# Substitutions in a nanobody designed against a Bacillaceae acylphosphatase

Target acylphosphatase: MGIGLWKEVIDVKRYHAIVSGRVQGVGFRFQAQMNAQTHDLTGWVRNKSNGDVELEIQGDPKNIETFFESLHTLRFPAKIKHIEQNEKEPLPHEKKFVIYH

Starting nanobody: EVQLVESGGGLVQPGGSLRLSCAASGFTVSTSTLAWFRQAPGKEREGVSGINEKRGWTYYADSVKGRFTISSDNAKNTVYLQMNSLRPEDTAVYYCARRADDRFGIYAREGFDYWGKGTLVTVSS

Modelled complex:
């Protein structure tokens, strides 16, 4: 059952996303932070003045996929209409997922 | 049977525009994950853009964000890639691909099992 610990291979990716819909004032940023922490992801999330939420998320691509899947299970009144994403260069020293106010 | 047919490639000068089309049959575009990939000579195939209308997302590679726009037309069962401000480094064969499932994003590129034959885009003066 042993796995060679010195061969840890981390395929780290980073994505920027703009989330549109009923996503402000509904607990979205807190849920995003909890989901990121649960899946060992780093980054940040903030409200935009136009009502969207902006985030960056970094970590294992499979965990990032699960992070976005879990956001679509948000309870009423939160409702995602659209997510526009693009890949970004990873940051080498990011340790947390933070909410910017 | 699933088929994907790309069209719209050609020769264009730097700064020009092209619109690629991916006509699909055998499945419904609006409920599927579709993406454009490209491969330049001597380089690995890379993801360019993706869409899933039903799940409500789009994706762009950093190198094309702001210049390329992905969209779909449900009546024609077709996905488009509008390419503006083209550069010589955009020269490649462009492929339309469908992911085998409808999971979110194109993060796991190995999940694309259906591919078109490609359309050539050449950006040169």
């Amino acid at each position: 059952m042993g796995i060679g610990l010195w061969k840890e291979v981390i395929d780290v990716k980073r994505y920027h996303a703009i989330v549109s819909g009923r996503v402000q004032g509904v607990g979205f940023r807190f849920q995003a932070q909890m989901n990121a922490q649960t899946h060992d992801l780093t980054g940040w999330v903030r409200n935009k003045s136009n009502g969207d939420v902006e985030l960056e998320i970094q970590g294992d691509p499979k965990n990032i996929e699960t992070f976005f899947e879990s956001l679509h299970t948000l309870r009423f009144p939160a409702k995602i209409k659209h997510i526009e994403q693009n890949e970004k260069e990873p940051l080498p020293h990011e340790k947390k997922f933070v909410i910017y106010h | 049977e699933v088929q994907l047919v790309e069209s719209g490639g050609g020769l264009v000068q730097p700064g020009g525009s092209l619109r690629l089309s991916c006509a699909a049959s055998g499945f419904t575009v609006s409920t599927s994950t579709l993406a454009w990939f490209r491969q330049a000579p001597g380089k690995e195939r890379e993801g360019v853009s993706g869409i899933n209308e039903k799940r409500g997302w789009t994706y762009y590679a950093d190198s094309v964000k702001g210049r390329f726009t992905i969209s779909s037309d449900n009546a024609k069962n077709t996905v488009y890639l509008q390419m503006n401000s083209l550069r010589p480094e955009d020269t490649a064969v462009y492929y339309c691909a469908r992911r085998a499932d409808d999971r979110f994003g194109i993060y796991a590129r190995e999940g694309f099992d259906y591919w078109g034959k490609g359309t050539l885009v050449t950006v040169s003066s």

The site combined a helical face of the target, including I64, E65, F68, E69 and H72, with strand residues Y15 and H82 to E87. The nanobody's CDR2 and adjoining framework paired with the edge strand through backbone hydrogen bonds, while CDR3 lay against the helix. Numbering is sequential along each chain and follows no antibody scheme.

All structures and binding effects described here were predicted by computer, and none was measured. Each round altered the parent, meaning the best design up to that point.

## Round 1: R99N

In CDR3, R99N replaced an arginine that formed a salt bridge with target E65. The substitution was predicted to destabilize the complex severely, and no reliable pose emerged. Asparagine is short and neutral, so it probably could neither reach the glutamate nor offset its charge.

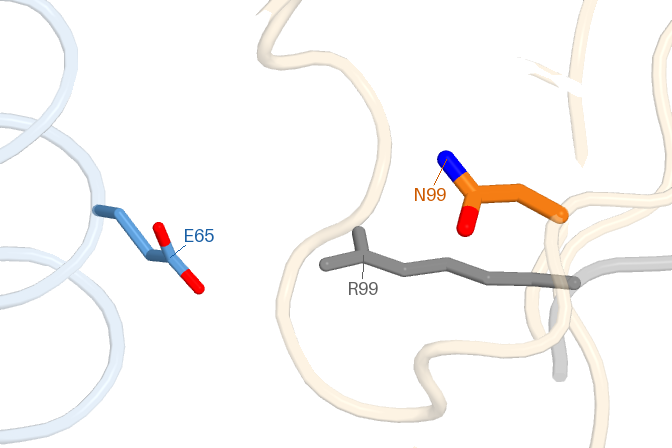
R99N is shown near target E65, with the old side chain gray, the new one orange and the target's residues blue. Each close-up shows one of several predicted models, with close polar atoms joined by dashes; the discussion ignores those that don't recur across predictions.

## Round 2: R55I and G56D

Two CDR2 residues changed together: R55, which paired with target E69, and G56, whose backbone hydrogen-bonded to target H82 and I83. Computed binding went down steeply, leaving the nanobody's placement uncertain. Isoleucine cannot form a salt bridge, and aspartate may have crowded the strand pairing, but their effects could not be separated.

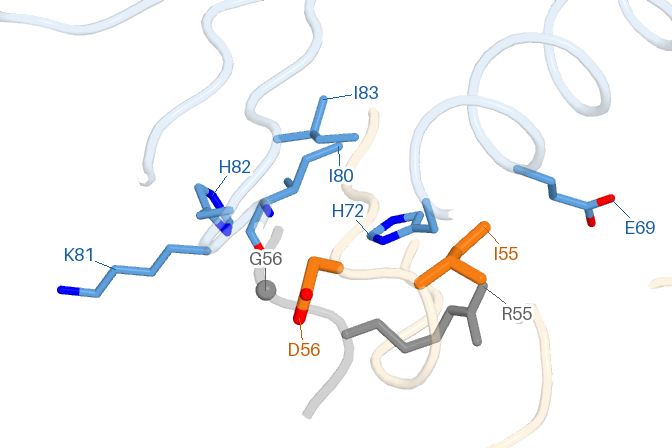
R55I and G56D are shown with target E69, H72 and I80 to I83.

## Round 3: F104L

F104L altered a CDR3 ring that rested on target F68, E69, H72 and I83, at a position whose backbone also bonded to E69. The modelled interface deteriorated. Leucine touched only target E65, and binder R103 lost its salt bridge to that residue. The new shape apparently seated this loop less well, so the starting design remained the parent.

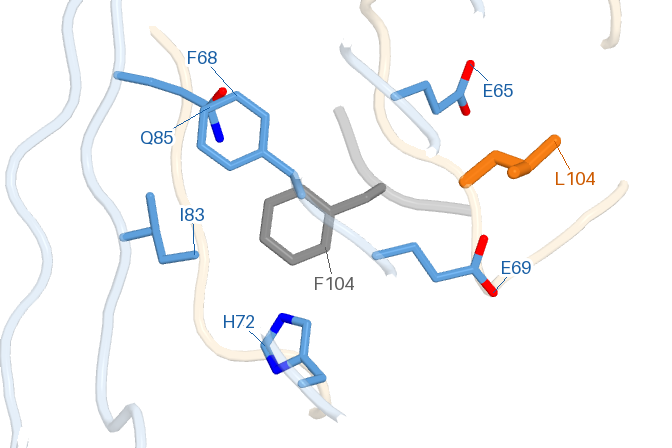
F104L is shown among target E65, F68, E69, H72 and I83.

## Round 4: F104S

The same phenylalanine, lying over target F68 and its neighbours, next became serine. This was expected to hurt greatly, and the complex could not be modelled with confidence. A small polar side chain would presumably leave that partly hydrophobic patch uncovered.

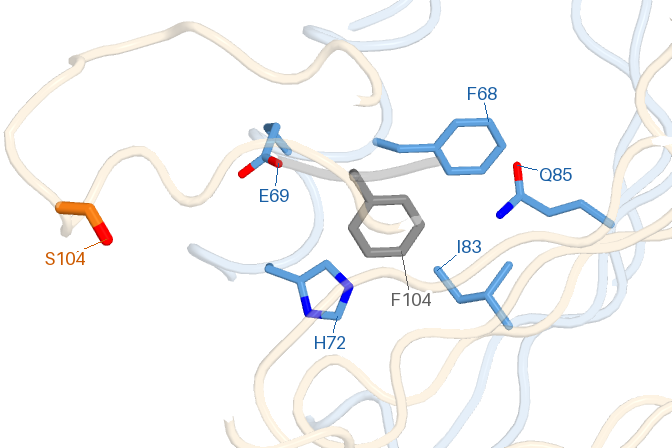
F104S is laid onto the parent's pose beside target F68, E69, H72 and I83.

## Round 5: Y59V

CDR2 residue Y59, which lay against target Y15, Q85 and N86, was changed to valine. The prediction was of heavy damage, with no dependable binding mode. Although valine suits a strand, it was probably too short to span the surface that the tyrosine covered.

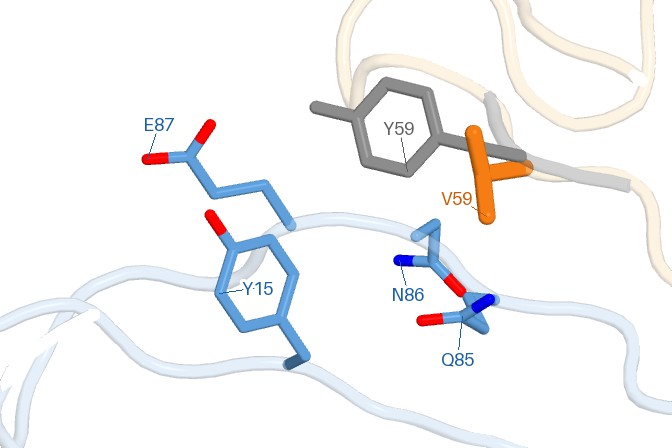
Y59V is overlaid on the parent's pose near target Y15 and Q85 to E87.

## Round 6: R109L

R109L changed a CDR3 arginine that had no persistent contact with the target. Computed binding fell sharply, and no convincing pose was found. Direct contacts did not explain this; the arginine may have supported the loop or complemented the site's negative charge from a distance.

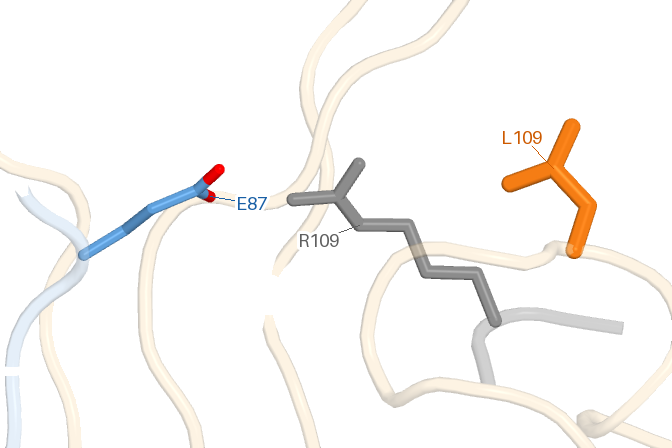
R109L is placed on the parent's pose with target E87.

## Round 7: Y59K and Y107V

This round replaced two binder tyrosines. Y59 met target Y15, Q85 and N86, while Y107 in CDR3 packed against target Y15, I64, E65 and F68 and hydrogen-bonded to Q85. The pair was predicted to be highly damaging and gave no settled complex. Both loops lost a broad aromatic surface, a plausible cause, though neither substitution could be blamed individually.

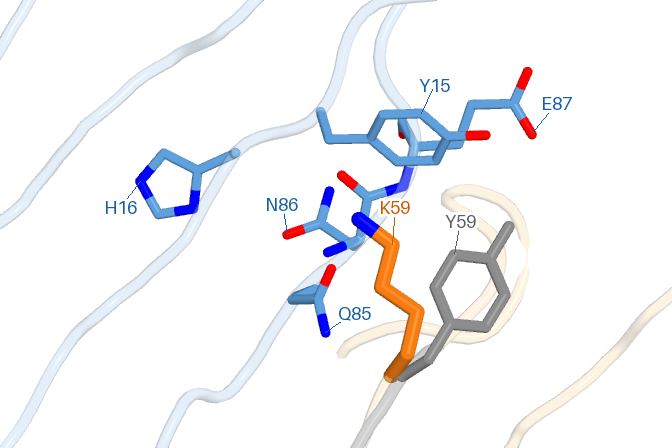
Y59K is laid onto the parent's pose near target Y15, H16 and Q85 to E87.

## Round 8: Y59H

Y59H put a different ring in place of the tyrosine bordering target Y15, Q85 and N86. The modelled interface deteriorated badly, to the point that the pose was unreliable. Histidine is smaller and more polar, which suggested that aromatic character alone was insufficient here.

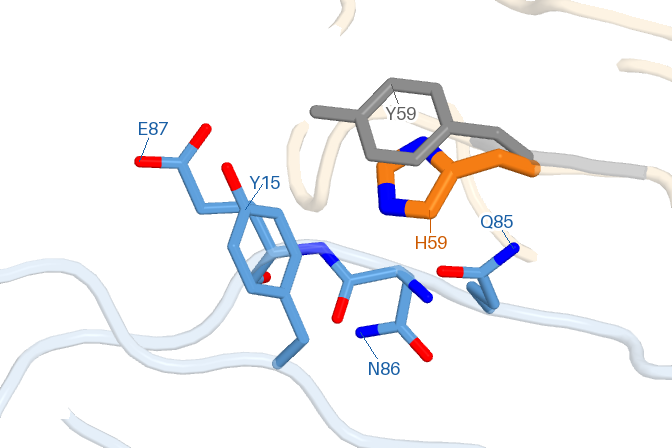
Y59H is superimposed on the parent's pose beside target Y15 and Q85 to E87.

## Round 9: F104Y and R109Q

F104Y added a hydroxyl to the ring facing target F68 and H72, and R109Q removed a charge that lacked a steady target partner. Together they were predicted to destabilize the complex strongly, with no trustworthy pose. Given round 6, losing R109 may have been enough, so the tyrosine could not be judged on its own.

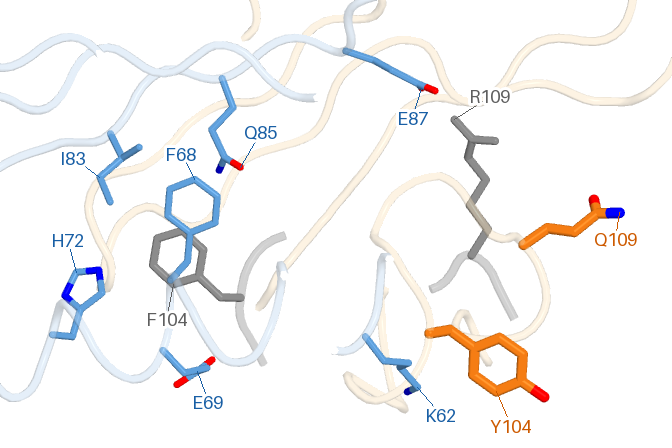
F104Y and R109Q are laid onto the parent's pose with target K62, F68, E69, H72 and E87.

## Round 10: S32Y

In CDR1, S32Y enlarged a serine that made no lasting target contact. Computed binding went up substantially, and this variant became the parent. The tyrosine had no steady target contact either, but binder W57 gained a hydrogen bond to target Q85. The benefit was therefore probably indirect, perhaps from the ring bracing neighbouring loops.

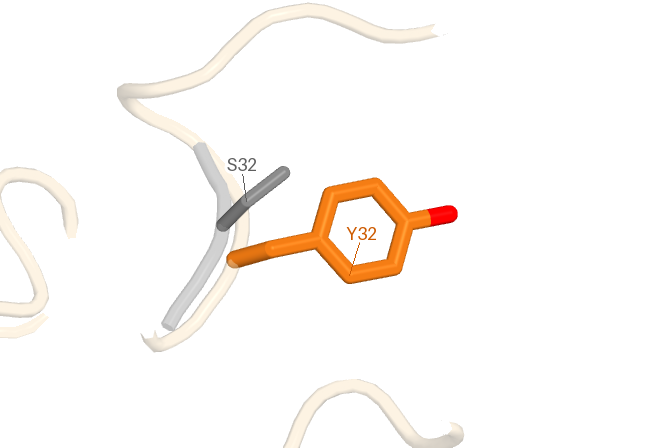
S32Y is shown alone, with no target residue close enough to be drawn.

## Round 11: F104I

On the S32Y parent, isoleucine replaced F104, which still lay on target F68, E69, H72 and I83. The substitution was predicted to be tolerated, with binding about unchanged, and was not adopted. Only the backbone hydrogen bond to target E69 remained. The contacts did not explain why isoleucine fared better than leucine had, and the two were tried on different parents.

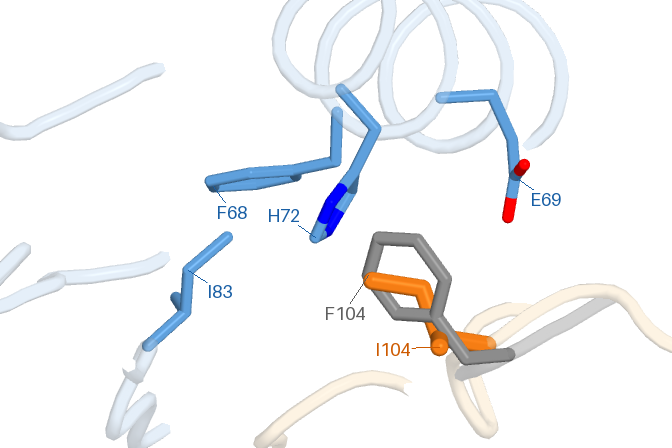
F104I is shown beside target F68, E69, H72 and I83.

## Round 12: Y59L

Y59L replaced a tyrosine that now both touched and hydrogen-bonded to target E87, in addition to meeting Y15, Q85 and N86. A large drop in computed binding followed, and the pose became doubtful. As with the earlier replacements, the likely deficit was tyrosine's combination of a broad ring and a far-reaching hydroxyl.

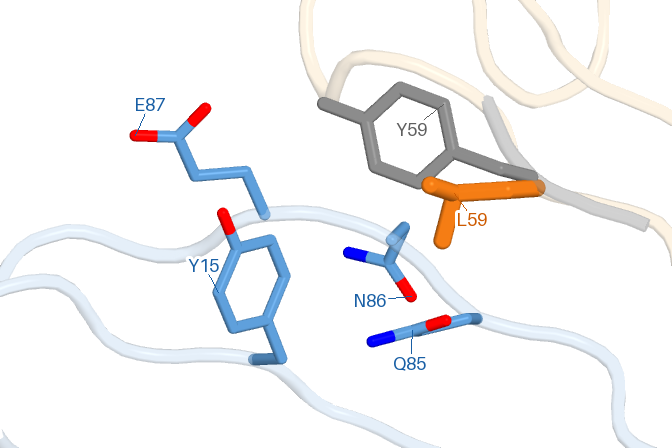
Y59L is overlaid on the parent's pose near target Y15 and Q85 to E87.

## Round 13: I106L

CDR3 residue I106, which only grazed target Y15, was exchanged for its isomer leucine. This was expected to hurt considerably, and no credible complex resulted. So slight a contact could hardly account for it; isoleucine's branching next to the backbone may have helped shape the loop.

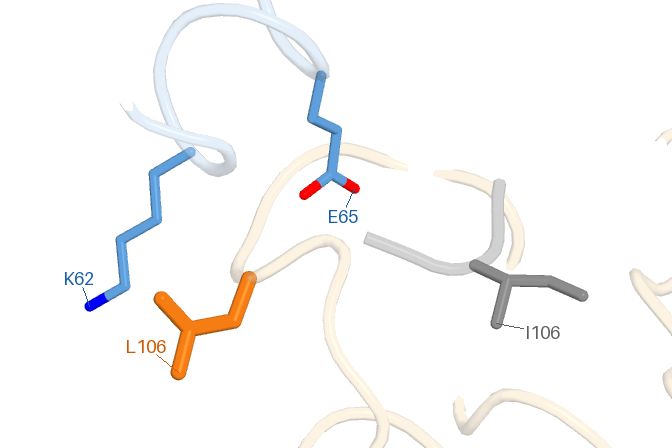
I106L is placed on the parent's pose with target K62 and E65.

## Round 14: R55M

R55M changed the CDR2 partner of target E69, this time leaving G56 intact. The complex was predicted to be greatly destabilized and had no well-defined pose. Methionine retains much of arginine's length but none of its charge, which pointed to the salt bridge as the important feature.

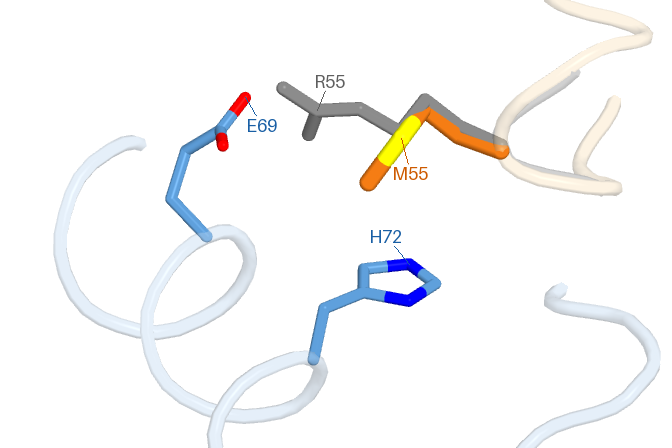
R55M is laid onto the parent's pose near target E69 and H72.

## Round 15: R103Y and Y107W

In CDR3, R103 formed a salt bridge with target E65 and leaned on E69, while Y107 contacted target Y15, I64, E65, F68 and Q85. Replacing them with tyrosine and tryptophan, respectively, was predicted to be very damaging and left the binding mode unresolved. The lost charge, the bulkier ring at 107, or both could have been responsible.

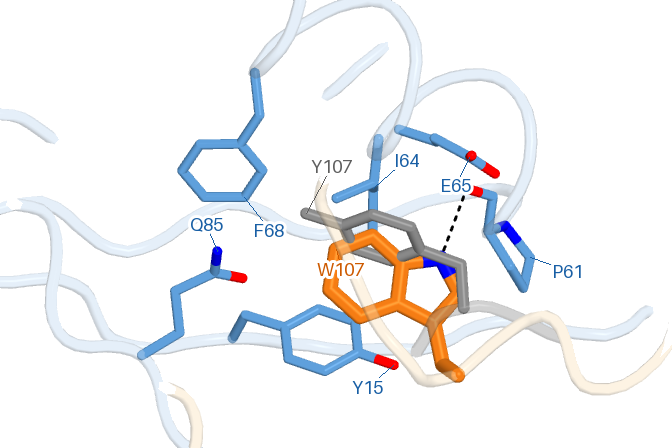
Y107W is shown among target Y15, P61, I64, E65, F68 and Q85.

## Round 16: G105M and G111F

Two CDR3 glycines, neither in steady contact with the target, became methionine and phenylalanine. The modelled interface improved, and both substitutions entered the parent. M105 packed against target Y15, I64 and E65 and made a backbone hydrogen bond to E65, whereas F111 found no consistent target partner.

Nearby contacts shifted as well. Binder Y60 gained a backbone bond to target E87, and R103 a hydrogen bond to target T66. Binder F104 moved its backbone bond from target E69 to E65 and left H72, while Y107 left target Y15. Methionine's flexible, nonpolar chain plausibly suited the patch around Y15 and I64, but an indirect contribution from F111 could not be excluded.

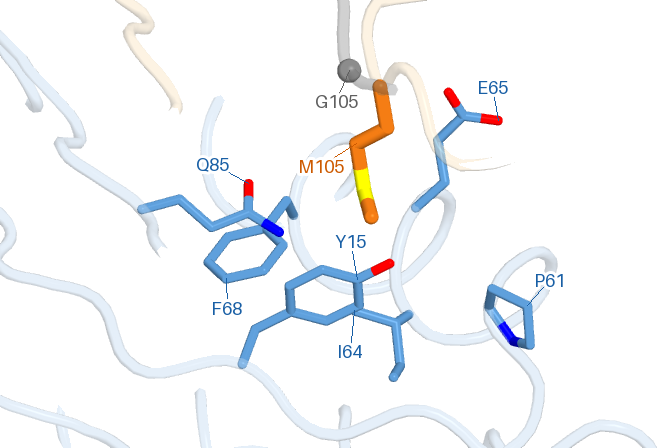
G105M is shown among target Y15, P61, I64, E65, F68 and Q85.

## Round 17: R99Y and R103H

Both CDR3 arginines paired with target E65 were replaced, including R103, which also bonded to target T66. Computed binding went down drastically, and the nanobody had no reliable placement. Neither tyrosine nor a mostly neutral histidine was likely to satisfy the glutamate, consistent with round 1, although the two effects were not separated.

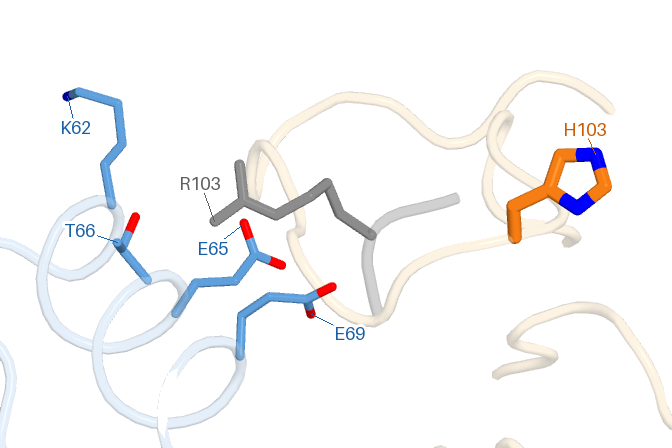
R103H is laid onto the parent's pose with target K62, E65, T66 and E69.

## Round 18: F104Y

F104Y was now made alone, where the phenylalanine touched target E65, F68 and E69 and bonded to E65 through its backbone. It was predicted to be advantageous and was kept. Tyrosine packed against target F68 and H72 and hydrogen-bonded to H72, while the bonds from binder R103 to target T66 and from the M105 backbone to target E65 disappeared. The hydroxyl probably supplied a partner for the histidine while the ring still covered F68. This further implicated R109Q in round 9, though the parents differed.

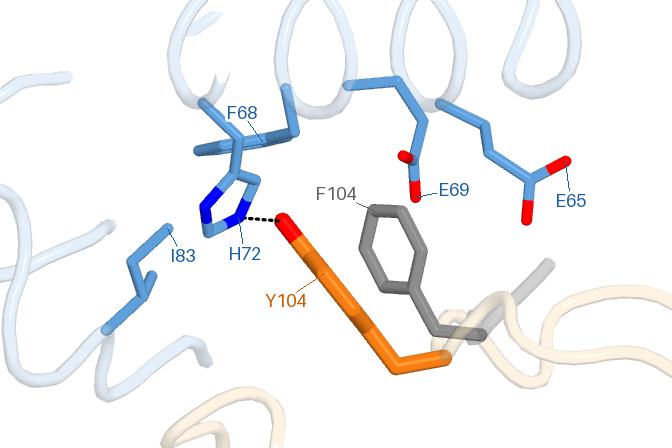
F104Y is shown with target E65, F68, E69, H72 and I83.

## The resulting design

The best design carried S32Y, F104Y, G105M and G111F. Its interface was modelled with confidence, and its predicted binding far exceeded that of the starting nanobody.

Final nanobody: EVQLVESGGGLVQPGGSLRLSCAASGFTVSTYTLAWFRQAPGKEREGVSGINEKRGWTYYADSVKGRFTISSDNAKNTVYLQMNSLRPEDTAVYYCARRADDRYMIYAREFFDYWGKGTLVTVSS

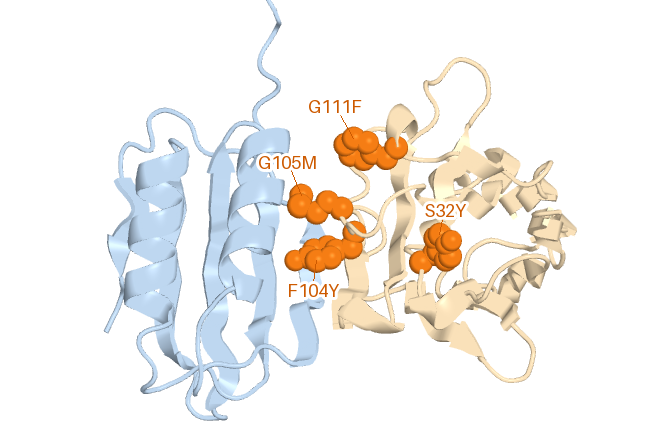
The final complex is shown with the target pale blue, the binder pale orange and the substituted side chains as orange spheres.

## What the target wants from a binder

On the helix, the predictions favored positive charge facing the glutamates: binder R55 against target E69, and R99 and R103 against target E65. The evidence was clearest for R55 and R99, since R103 was never changed alone. They also favored tyrosine at binder position 104, reaching target F68 and H72, and methionine at 105, covering target Y15 and I64, with the caveat that M105 arrived alongside F111. Binder Y107, replaced only in paired substitutions, ended against target P61, K62 and E65.

Along the edge strand, the modelled interface rested on backbone bonds from binder G56, T58 and Y60 to target I83, Q85 and E87, supported by binder W57, D62 and K65. At binder position 59, tyrosine was preferred to every alternative tried.

The predictions argued against neutralizing the interface arginines, replacing Y59, or putting a small polar residue at binder position 104. They also favored Y32, I106 and R109 in the binder, so a residue with little or no target contact should not be assumed free to vary.